Antibody variants against DNA-3-methyladenine glycosylase II

The target is DNA-3-methyladenine glycosylase II from Bacillota: MYFQYGEKEVAYLKSRDHDLAKVIDRLGHLDRPVNHDLFSALVYHMIGQQISAKAHHTIWQRMNNVLGNIDAKSLLEAGREQIQSFGLTFRKTDHILNLAQKVNDHEIQLEAFPYQSDEVIIQTLTALPGIGIWTAQMLLLHGLERKDVLSYHDLAILRGMRLVYQCPKIDKPQFDKYRARLSPYGSVASIYFWAVASENKGK

The starting antibody Fv, numbered sequentially along its heavy (H:) and light (L:) chains, is: VH: QVQLVQSGAEVKKPGASVKVSCKASGYTFTDYNINWVRQAPGQGLEWIGVIDPKLGKTWLDQKFKDRVTITVDKSTSTAYMELSSLRSEDTAVYYCARSNPETMAMDYWGQGTLVTVSS VL: EIVLTQSPATLSLSPGERATLSCRASESLSVLDTHMLNWFQQKPGQPPKLLIHAWSTLESGVPSRFSGSGSGTDFTLTISSLEPEDFAVYFCQQYLKLPFTFGGGTKVEIK

Structure prediction before any mutation:
């Protein structure tokens, strides 16, 4: 599954932002993978916190190979030692198991998220240990396909923006100006900023 | 010119079922959720549930979940709500309303469908 | 489920007067720097019309005489100077938690 967007979103962004328009024309349509299984998607992004993309995918592959489906029940059955052994710290393991317990006990109803505002979802998730604003925003984009996600807390987004706009740094007021310009299609803009950052690793 | 056009009024006996349609036009059908809300005569508004037409997933108020089915037909941009085991207190105007999935704002409403349940 | 209590039930006023409508929630509707409350207007024989979302943001095409305010559990819809077309029933609605719920309404009628 890929983040769904088309000519409507592209035409809007190009009309609002000349620098991003050049990037969109050069790169064409981008296939950004998404995962509509919200529990699995949330765990995926929790694992990815503060590790390399390579380490992230290695751990994720190990988990899938051993557990099969990644759901609250399978994680609780596997237990602390098994989950840590995939390459996680005990602290990250404990945070993932806390989430699994709350989902299993219906204290958090992920199935309701498609019908809740972004603000409510962020507040719900960031109240949990080990889930910050970046992880919540990644779920909004990659799990729920929300249209207007452009995260100031994503270093690859900031790097992509610096490259696109040819500026040495982007502070919060400047970032907010770009976000307002690109709204309501901040998520599509994010996909292109990520692609630019990926092309220019080490810059 | 977003428009939601609902099926016509229905008169039903207790125990029967009713299926109300809501045809959308003027926007990309799968970009917005469809809510169902009812209003008994002289009464306030009661939210029934919502469907995401892209995925076909629903969330229903618990008091309705055994009697209500909400569906969509993407090819005709039409949402449906079926209410079964009708009783006199189900007499109401039934509305469909689209909502923005990010803000939950119900910005456009159908004209309403009167369902009358009489013994 | 979140209960919304509107008061007064009926507000009898003349054109040109200021209307103040109250909505009280059974729990706080605050999330970050916003509040999960909408206001609707309904005229006889018509569907509800969204006036205000996110407690204070006017919908496009809604006259500036309408304003929303409040925080936490207490919210107000204000009509600064009533026009003839403003005589209607007004509903508040919360979208913090599912199921979404509406207040019982305030009827604004001509004195």
């Amino acid at each position: 599954m890929y983040f769904q967007y088309g000519e409507k979103e592209v035409a809007y962004l190009k009309s609002r932002d000349h620098d991003l328009a050049k990037v969109i024309d050069r790169l064409g349509h981008l296939d950004r993978p998404v995962n509509h299984d919200l529990f699995s998607a949330l765990v995926y992004h929790m694992i990815g916190q503060q590790i390399s993309a390579k380490a992230h995918h290695t751990i994720w592959q190990r988990m899938n190979n051993v557990l099969g489906n990644i759901d609250a029940k399978s994680l609780l059955e596997a237990g602390r030692e098994q989950i840590q052994s995939f390459g996680l710290t005990f602290r990250k393991t404990d945070h993932i198991l806390n989430l699994a317990q709350k989902v299993n006990d219906h204290e958090i109803q992920l199935e309701a998220f498609p019908y809740q505002s972004d603000e409510v979802i962020i507040q719900t998730l960031t109240a949990l240990p080990g889930i910050g604003i970046w992880t919540a925003q990644m779920l909004l984009l990659h799990g729920l396909e929300r249209k207007d996600v452009l995260s100031y807390h994503d270093l690859a987004i900031l790097r992509g923006m610096r490259l696109v706009y040819q500026c040495p740094k982007i502070d919060k007021p400047q970032f907010d100006k770009y976000r307002a310009r690109l709204s309501p299609y901040g998520s599509v803009a994010s996909i292109y900023f990520w692609a630019v950052a990926s092309e220019n690793k080490g810059k | 010119q977003v428009q939601l056009v609902q099926s016509g009024a229905e008169v039903k006996k207790p125990g029967a079922s009713v299926k109300v349609s809501c045809k959308a036009s003027g926007y990309t059908f799968t970009d917005y959720n469809i809510n169902w809300v009812r209003q008994a005569p002289g009464q306030g508004l009661e939210w029934i549930g919502v469907i995401d037409p892209k995925l076909g997933k629903t969330w229903l108020d618990q008091k309705f979940k055994d009697r209500v089915t909400i569906t969509v037909d993407k090819s005709t941009s039409t949402a449906y709500m079926e209410l079964s085991s009708l009783r006199s207190e189900d007499t109401a105007v039934y509305y469909c309303a689209r909502s923005n999935p990010e803000t939950m704002a119900m910005d456009y409403w159908g004209q309403g469908t009167l369902v009358t349940v009489s013994s | 489920e979140i209960v919304l209590t509107q008061s007064p039930a009926t507000l009898s006023l003349s054109p040109g007067e200021r209307a103040t409508l109250s909505c009280r929630a059974s729990e706080s509707l605050s999330v970050l720097d916003t509040h999960m409350l909408n206001w609707f207007q309904q005229k006889p024989g018509q569907p509800p019309k969204l006036l205000i979302h996110a407690w204070s943001t006017l919908e496009s095409g809604v006259p500036s005489r309408f304003s929303g305010s409040g925080s936490g559990t207490d919210f107000t819809l204000t009509i600064s100077s009533l026009e003839p077309e403003d005589f209607a029933v007004y509903f508040c609605q919360q979208y913090l938690k599912l199921p979404f719920t509406f207040g019982g309404g305030t009827k604004v009628e001509i004195k």

Every structure and outcome here is a computed prediction, and none comes from an experiment.

1. We begin with D to A at position H:31, Y to R at L:95 and L to Y at L:98. Predicted affinity falls sharply. In the starting design, H:D31 forms a salt bridge with the target's K8 (residues without a prefix belong to the target). L:Y95 rests on S117, and L:L98 on A112 and Y115. Alanine cannot keep the bridge, and the other substitutions bring charge and bulk to existing contacts. The variant has no reliable pose, so we cannot apportion blame, and we keep the starting design.

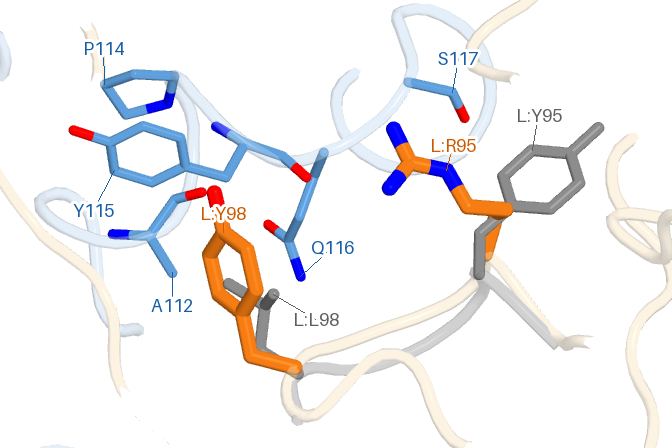
L to Y at L:98 and Y to R at L:95, overlaid on the earlier pose near A112, Y115 and S117, with old side chains gray, new ones orange and target residues blue. In every panel, a dashed line is a polar contact in that particular model; the text goes by what most predictions agree on, which may be fewer bonds.

2. Next come L to P at position L:32 and F to D at L:100. This variant scores far below the start in predicted affinity. L:L32 lies against E119, while L:F100 only grazes Y115. Proline may distort the first light-chain loop, and aspartate may put a charge where an aromatic ring supports the site. Without a dependable model these remain guesses, and neither substitution stays.

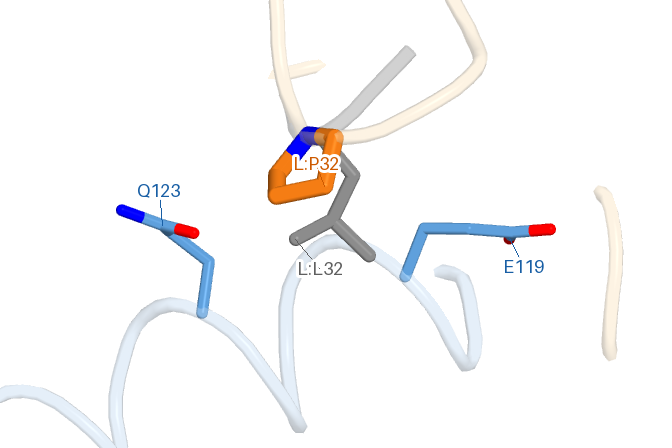
L to P at L:32, with the target's E119 and Q123.

3. We try N to E at position H:33 with F to I at L:100. The pair is predicted to weaken binding greatly, and we drop it. Both original residues border Y115, with H:N33 making the fuller contact. A carboxylate may be poorly suited to the side of that ring, but no clear pose emerges, and losing L:F100 could matter as well.

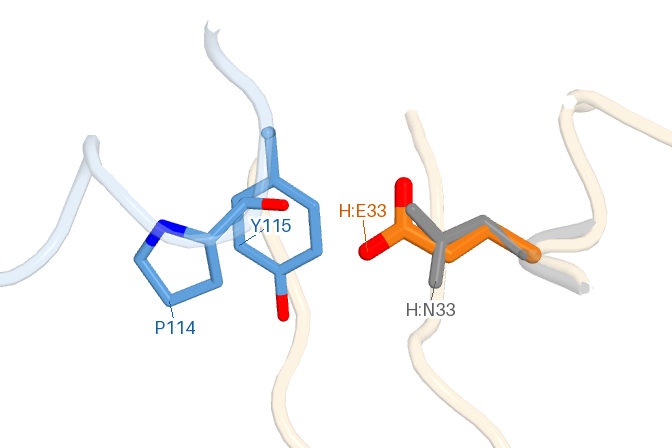
N to E at H:33, overlaid on the earlier pose beside P114 and Y115.

4. Now we combine E to Y at position H:102 with L to H at L:32. Predicted affinity decreases steeply. H:E102, in the third heavy-chain loop, makes a backbone-to-backbone hydrogen bond with D118, hydrogen-bonds to the K147 backbone, and nestles against D118, R146 and K147. A bulky tyrosine may not fit there, and histidine also alters the L:32 contact with E119. The variant cannot be placed with confidence, so the start remains the best design so far.

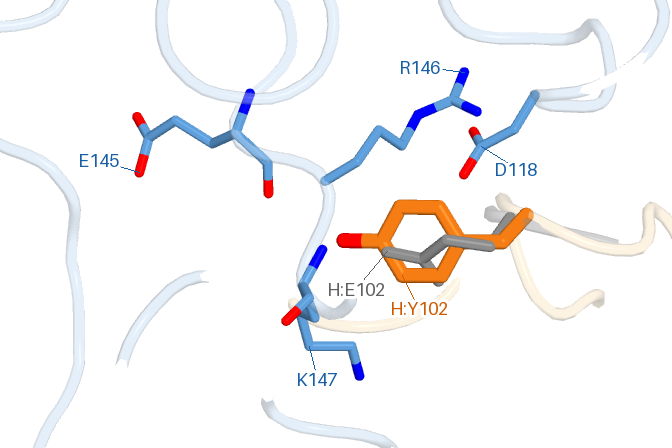
E to Y at H:102, overlaid on the earlier pose among D118, E145, R146 and K147.

5. This variant has L to H at position H:55 and L to K at L:96. Predicted affinity rises. H:L55 sits against the target histidine H36, which the new H:H55 only brushes. L:K96 keeps the leucine's faint contacts with Q116 and V120 and just reaches Q123, while the unchanged L:L32 gains contact with I122. These small shifts do not clearly explain the gain. We carry both substitutions forward.

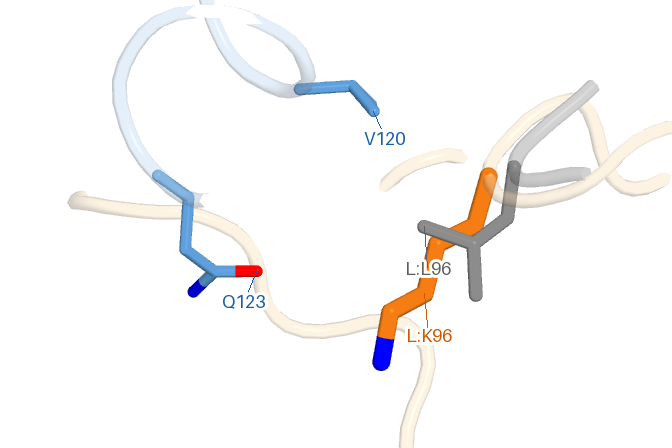
L to K at L:96, with the target's V120 and Q123.

6. We make V to I at position H:50, S to L at L:30 and V to N at L:31. The variant is predicted to bind much worse than the best design so far. H:V50 presses on Y115, L:S30 skims Q123, and L:V31 lies across E119, V120 and Q123 on a target helix. Isoleucine could crowd the tyrosine, and asparagine gives up a compact nonpolar contact. No trustworthy pose is available to test either idea, and we discard the set.

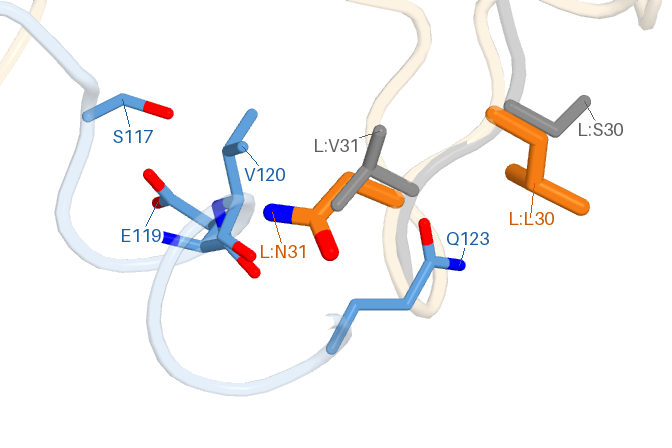
V to N at L:31 and S to L at L:30, overlaid on the earlier pose near E119, V120 and Q123.

7. Here we have V to Y at position H:50, V to L at L:31 and M to H at L:36. Predicted affinity falls a long way, and none is retained. Both valines grow, against Y115 and the helix respectively, and a polar ring replaces the flexible methionine that covers E119 and V120. Poor fit is plausible at any of these sites, but the modelled complex is too uncertain to say which.

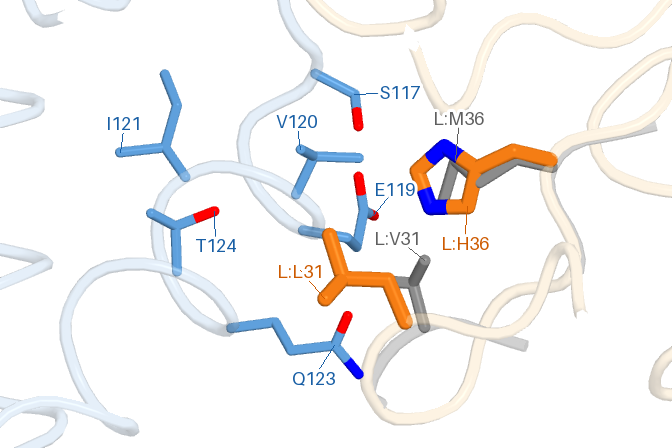
V to L at L:31 and M to H at L:36, overlaid on the earlier pose near E119, V120, Q123 and T124.

8. The next substitutions are N to L at position H:33, K to R at H:54 and T to S at H:58. Together they are predicted to strengthen binding. H:N33 by now only skims P114 and Y115, whereas leucine settles against Y115, a natural partner for a nonpolar side chain. H:K54 has no lasting target contact, but arginine forms a salt bridge with E145. H:S58 preserves the backbone hydrogen bond to Y115. Either new contact may help, and the whole set enters the best design so far.

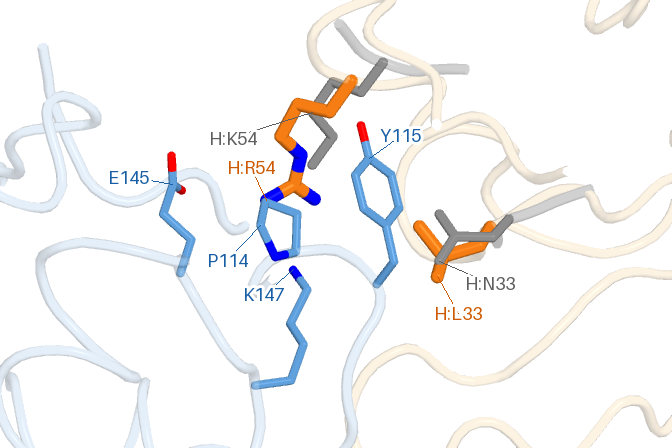
N to L at H:33 and K to R at H:54, with P114, Y115, E145 and K147.

9. We turn to D to E at position H:31 and V to L at H:50. Predicted affinity decreases. Like aspartate, H:E31 forms salt bridges with K8 and K147 while lying near the like-charged E9. Leucine touches Y115 just as valine does. The contacts therefore leave the loss unexplained, though the larger side chains may fit less comfortably. We keep H:D31 and H:V50.

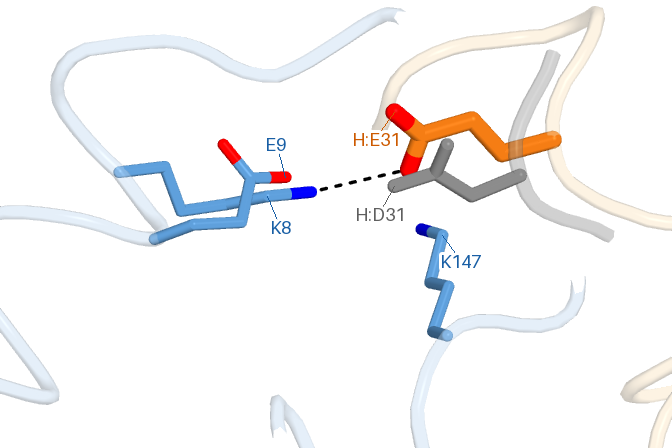
D to E at H:31, with the target's K8, E9 and K147.

10. This time we make T to Q at position H:28, V to Y at L:31 and Y to S at L:95. In predicted affinity, the variant scores far below the best design so far. H:T28 is only lightly in touch with K8, but L:V31 sits directly on the helix and L:Y95 on S117. Tyrosine may overfill the first of those light-chain sites, and serine may leave a gap at the second. With no convincing pose to check, we leave all of them behind.

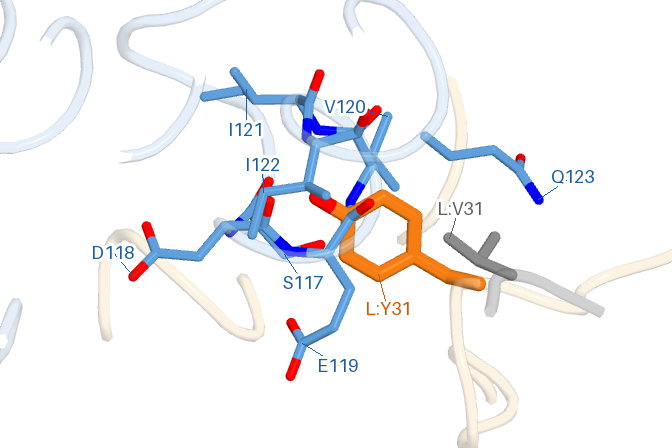
V to Y at L:31, overlaid on the earlier pose beside target residues S117 through Q123.

11. We next change M to Q at position H:104, S to A at L:30 and E to V at L:59. Predicted affinity increases. H:M104 lies along Y115, Q116 and S117. Glutamine, similar in length, stays against Q116 and S117 and adds a hydrogen bond to the Y115 backbone. L:30 still just grazes Q123, and L:59 has no persistent target contact before or after. An amide pairing with the loop's backbone is the likeliest explanation, although it is not tested alone. We adopt the full set.

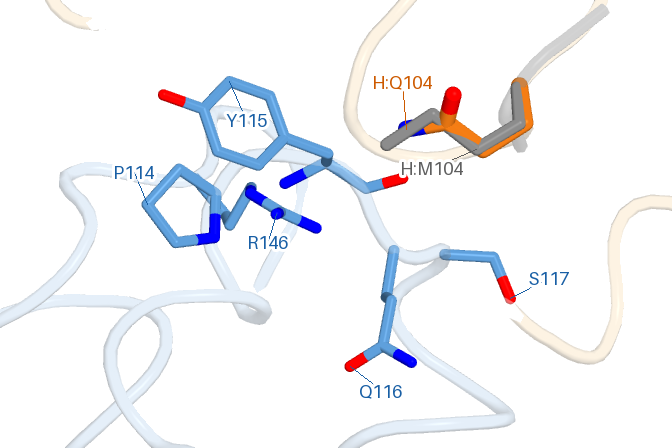
M to Q at H:104, with P114, Y115, Q116, S117 and R146.

12. Now come R to K at position H:54, A to G at L:30 and S to K at L:56. Predicted affinity is essentially unchanged. Lysine at H:54 loses the E145 salt bridge, but also escapes arginine's closeness to the positive K147, so the effects may offset each other. L:30 still skims Q123, L:56 stays off the interface, and H:W59 picks up contact with E111. The bridge appears dispensable in this setting. The best design so far stands.

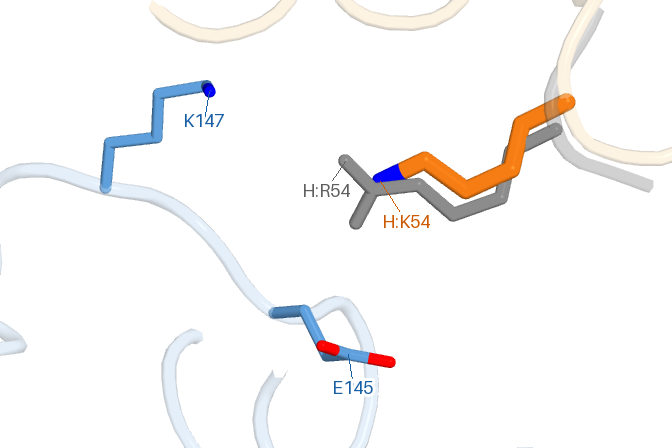
R to K at H:54, with the target's E145 and K147.

13. We test L to N at position H:33 and H to L at H:55, both returns to starting residues. The variant is predicted to bind about as well as the best design so far. Asparagine trades leucine's contact with Y115 for a hydrogen bond to the P114 backbone. H:H55 now hydrogen-bonds to the target's H36, which leucine merely brushes. Meanwhile H:Q104 gains contact with Y115 and a hydrogen bond to the Q116 backbone. Gains and losses may balance, and we retain H:L33 and H:H55.

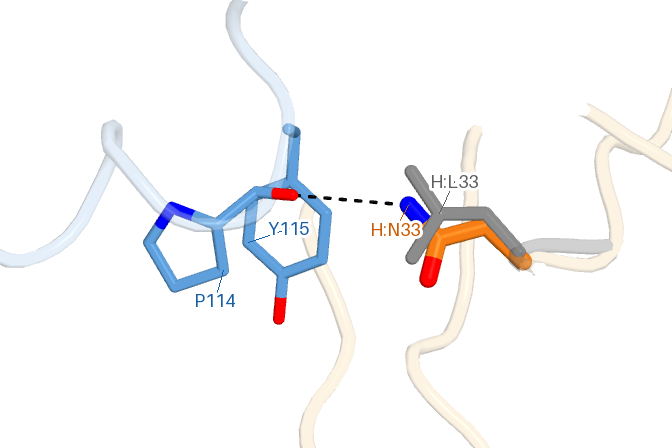
L to N at H:33, with the target's P114 and Y115.

14. We pair V to W at position H:50 with H to L at H:55. Predicted affinity falls heavily, and no reliable pose remains. Leucine gives up the hydrogen bond to H36, but the previous variant tolerates that. Suspicion thus rests on tryptophan, probably too large for the space valine fills beside Y115. We take neither substitution.

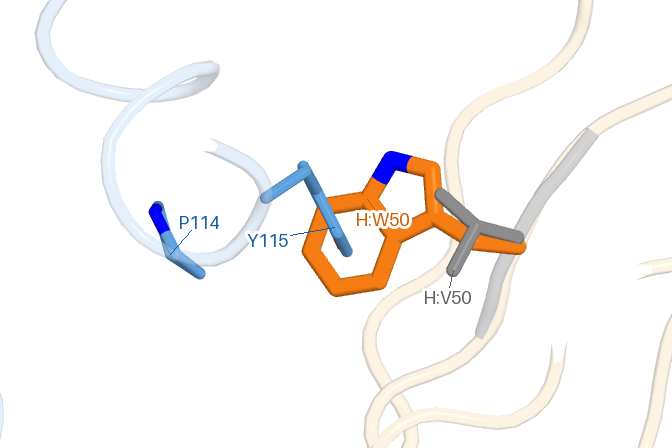
V to W at H:50, overlaid on the earlier pose beside P114 and Y115.

The overall best is variant 11, which also carries the substitutions of variants 5 and 8. It has a confidently modelled interface and is predicted to bind far better than the start: VH: QVQLVQSGAEVKKPGASVKVSCKASGYTFTDYLINWVRQAPGQGLEWIGVIDPRHGKSWLDQKFKDRVTITVDKSTSTAYMELSSLRSEDTAVYYCARSNPETQAMDYWGQGTLVTVSS VL: EIVLTQSPATLSLSPGERATLSCRASESLAVLDTHMLNWFQQKPGQPPKLLIHAWSTLVSGVPSRFSGSGSGTDFTLTISSLEPEDFAVYFCQQYKKLPFTFGGGTKVEIK

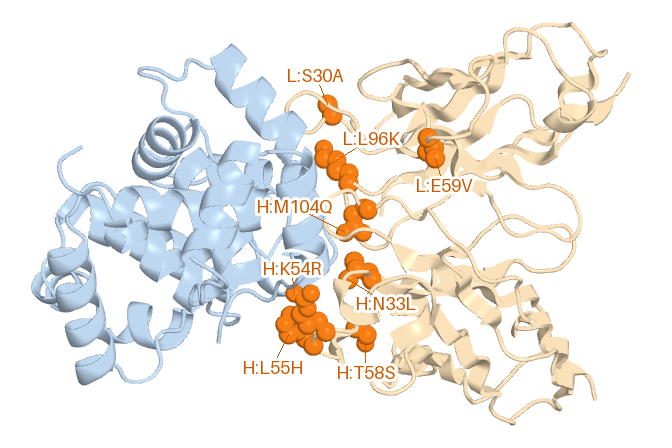
The whole final complex, with the target pale blue, the binder pale orange and side chains that differ from the start as orange spheres.

What does this target want? The predictions favor a close fit around Y115 and its loop. H:V50, H:L33, H:W59 and L:L98 supply nonpolar contact, the backbones of H:K57 and H:S58 hydrogen-bond to Y115, and L:Y95 covers S117. A glutamine at H:104 can pair with the loop's backbone. On the adjoining helix, they favor L:V31, L:L32, L:T34 and L:M36 against the surface from E119 to Q123. H:P101 and H:E102 hold R146, K147 and D118, and a short acidic residue at H:31 meets K8 and K147. There appears to be more freedom at H:33, H:54 and H:55, where the starting residues can return in some combinations.

The predictions argue most consistently against enlarging H:V50. They also disfavor replacing L:V31, L:L32, L:Y95 or L:F100, and placing an acid at H:33 or an aromatic ring at H:102. Each of those substitutions comes with others, so these cautions are inferences from the combinations tried.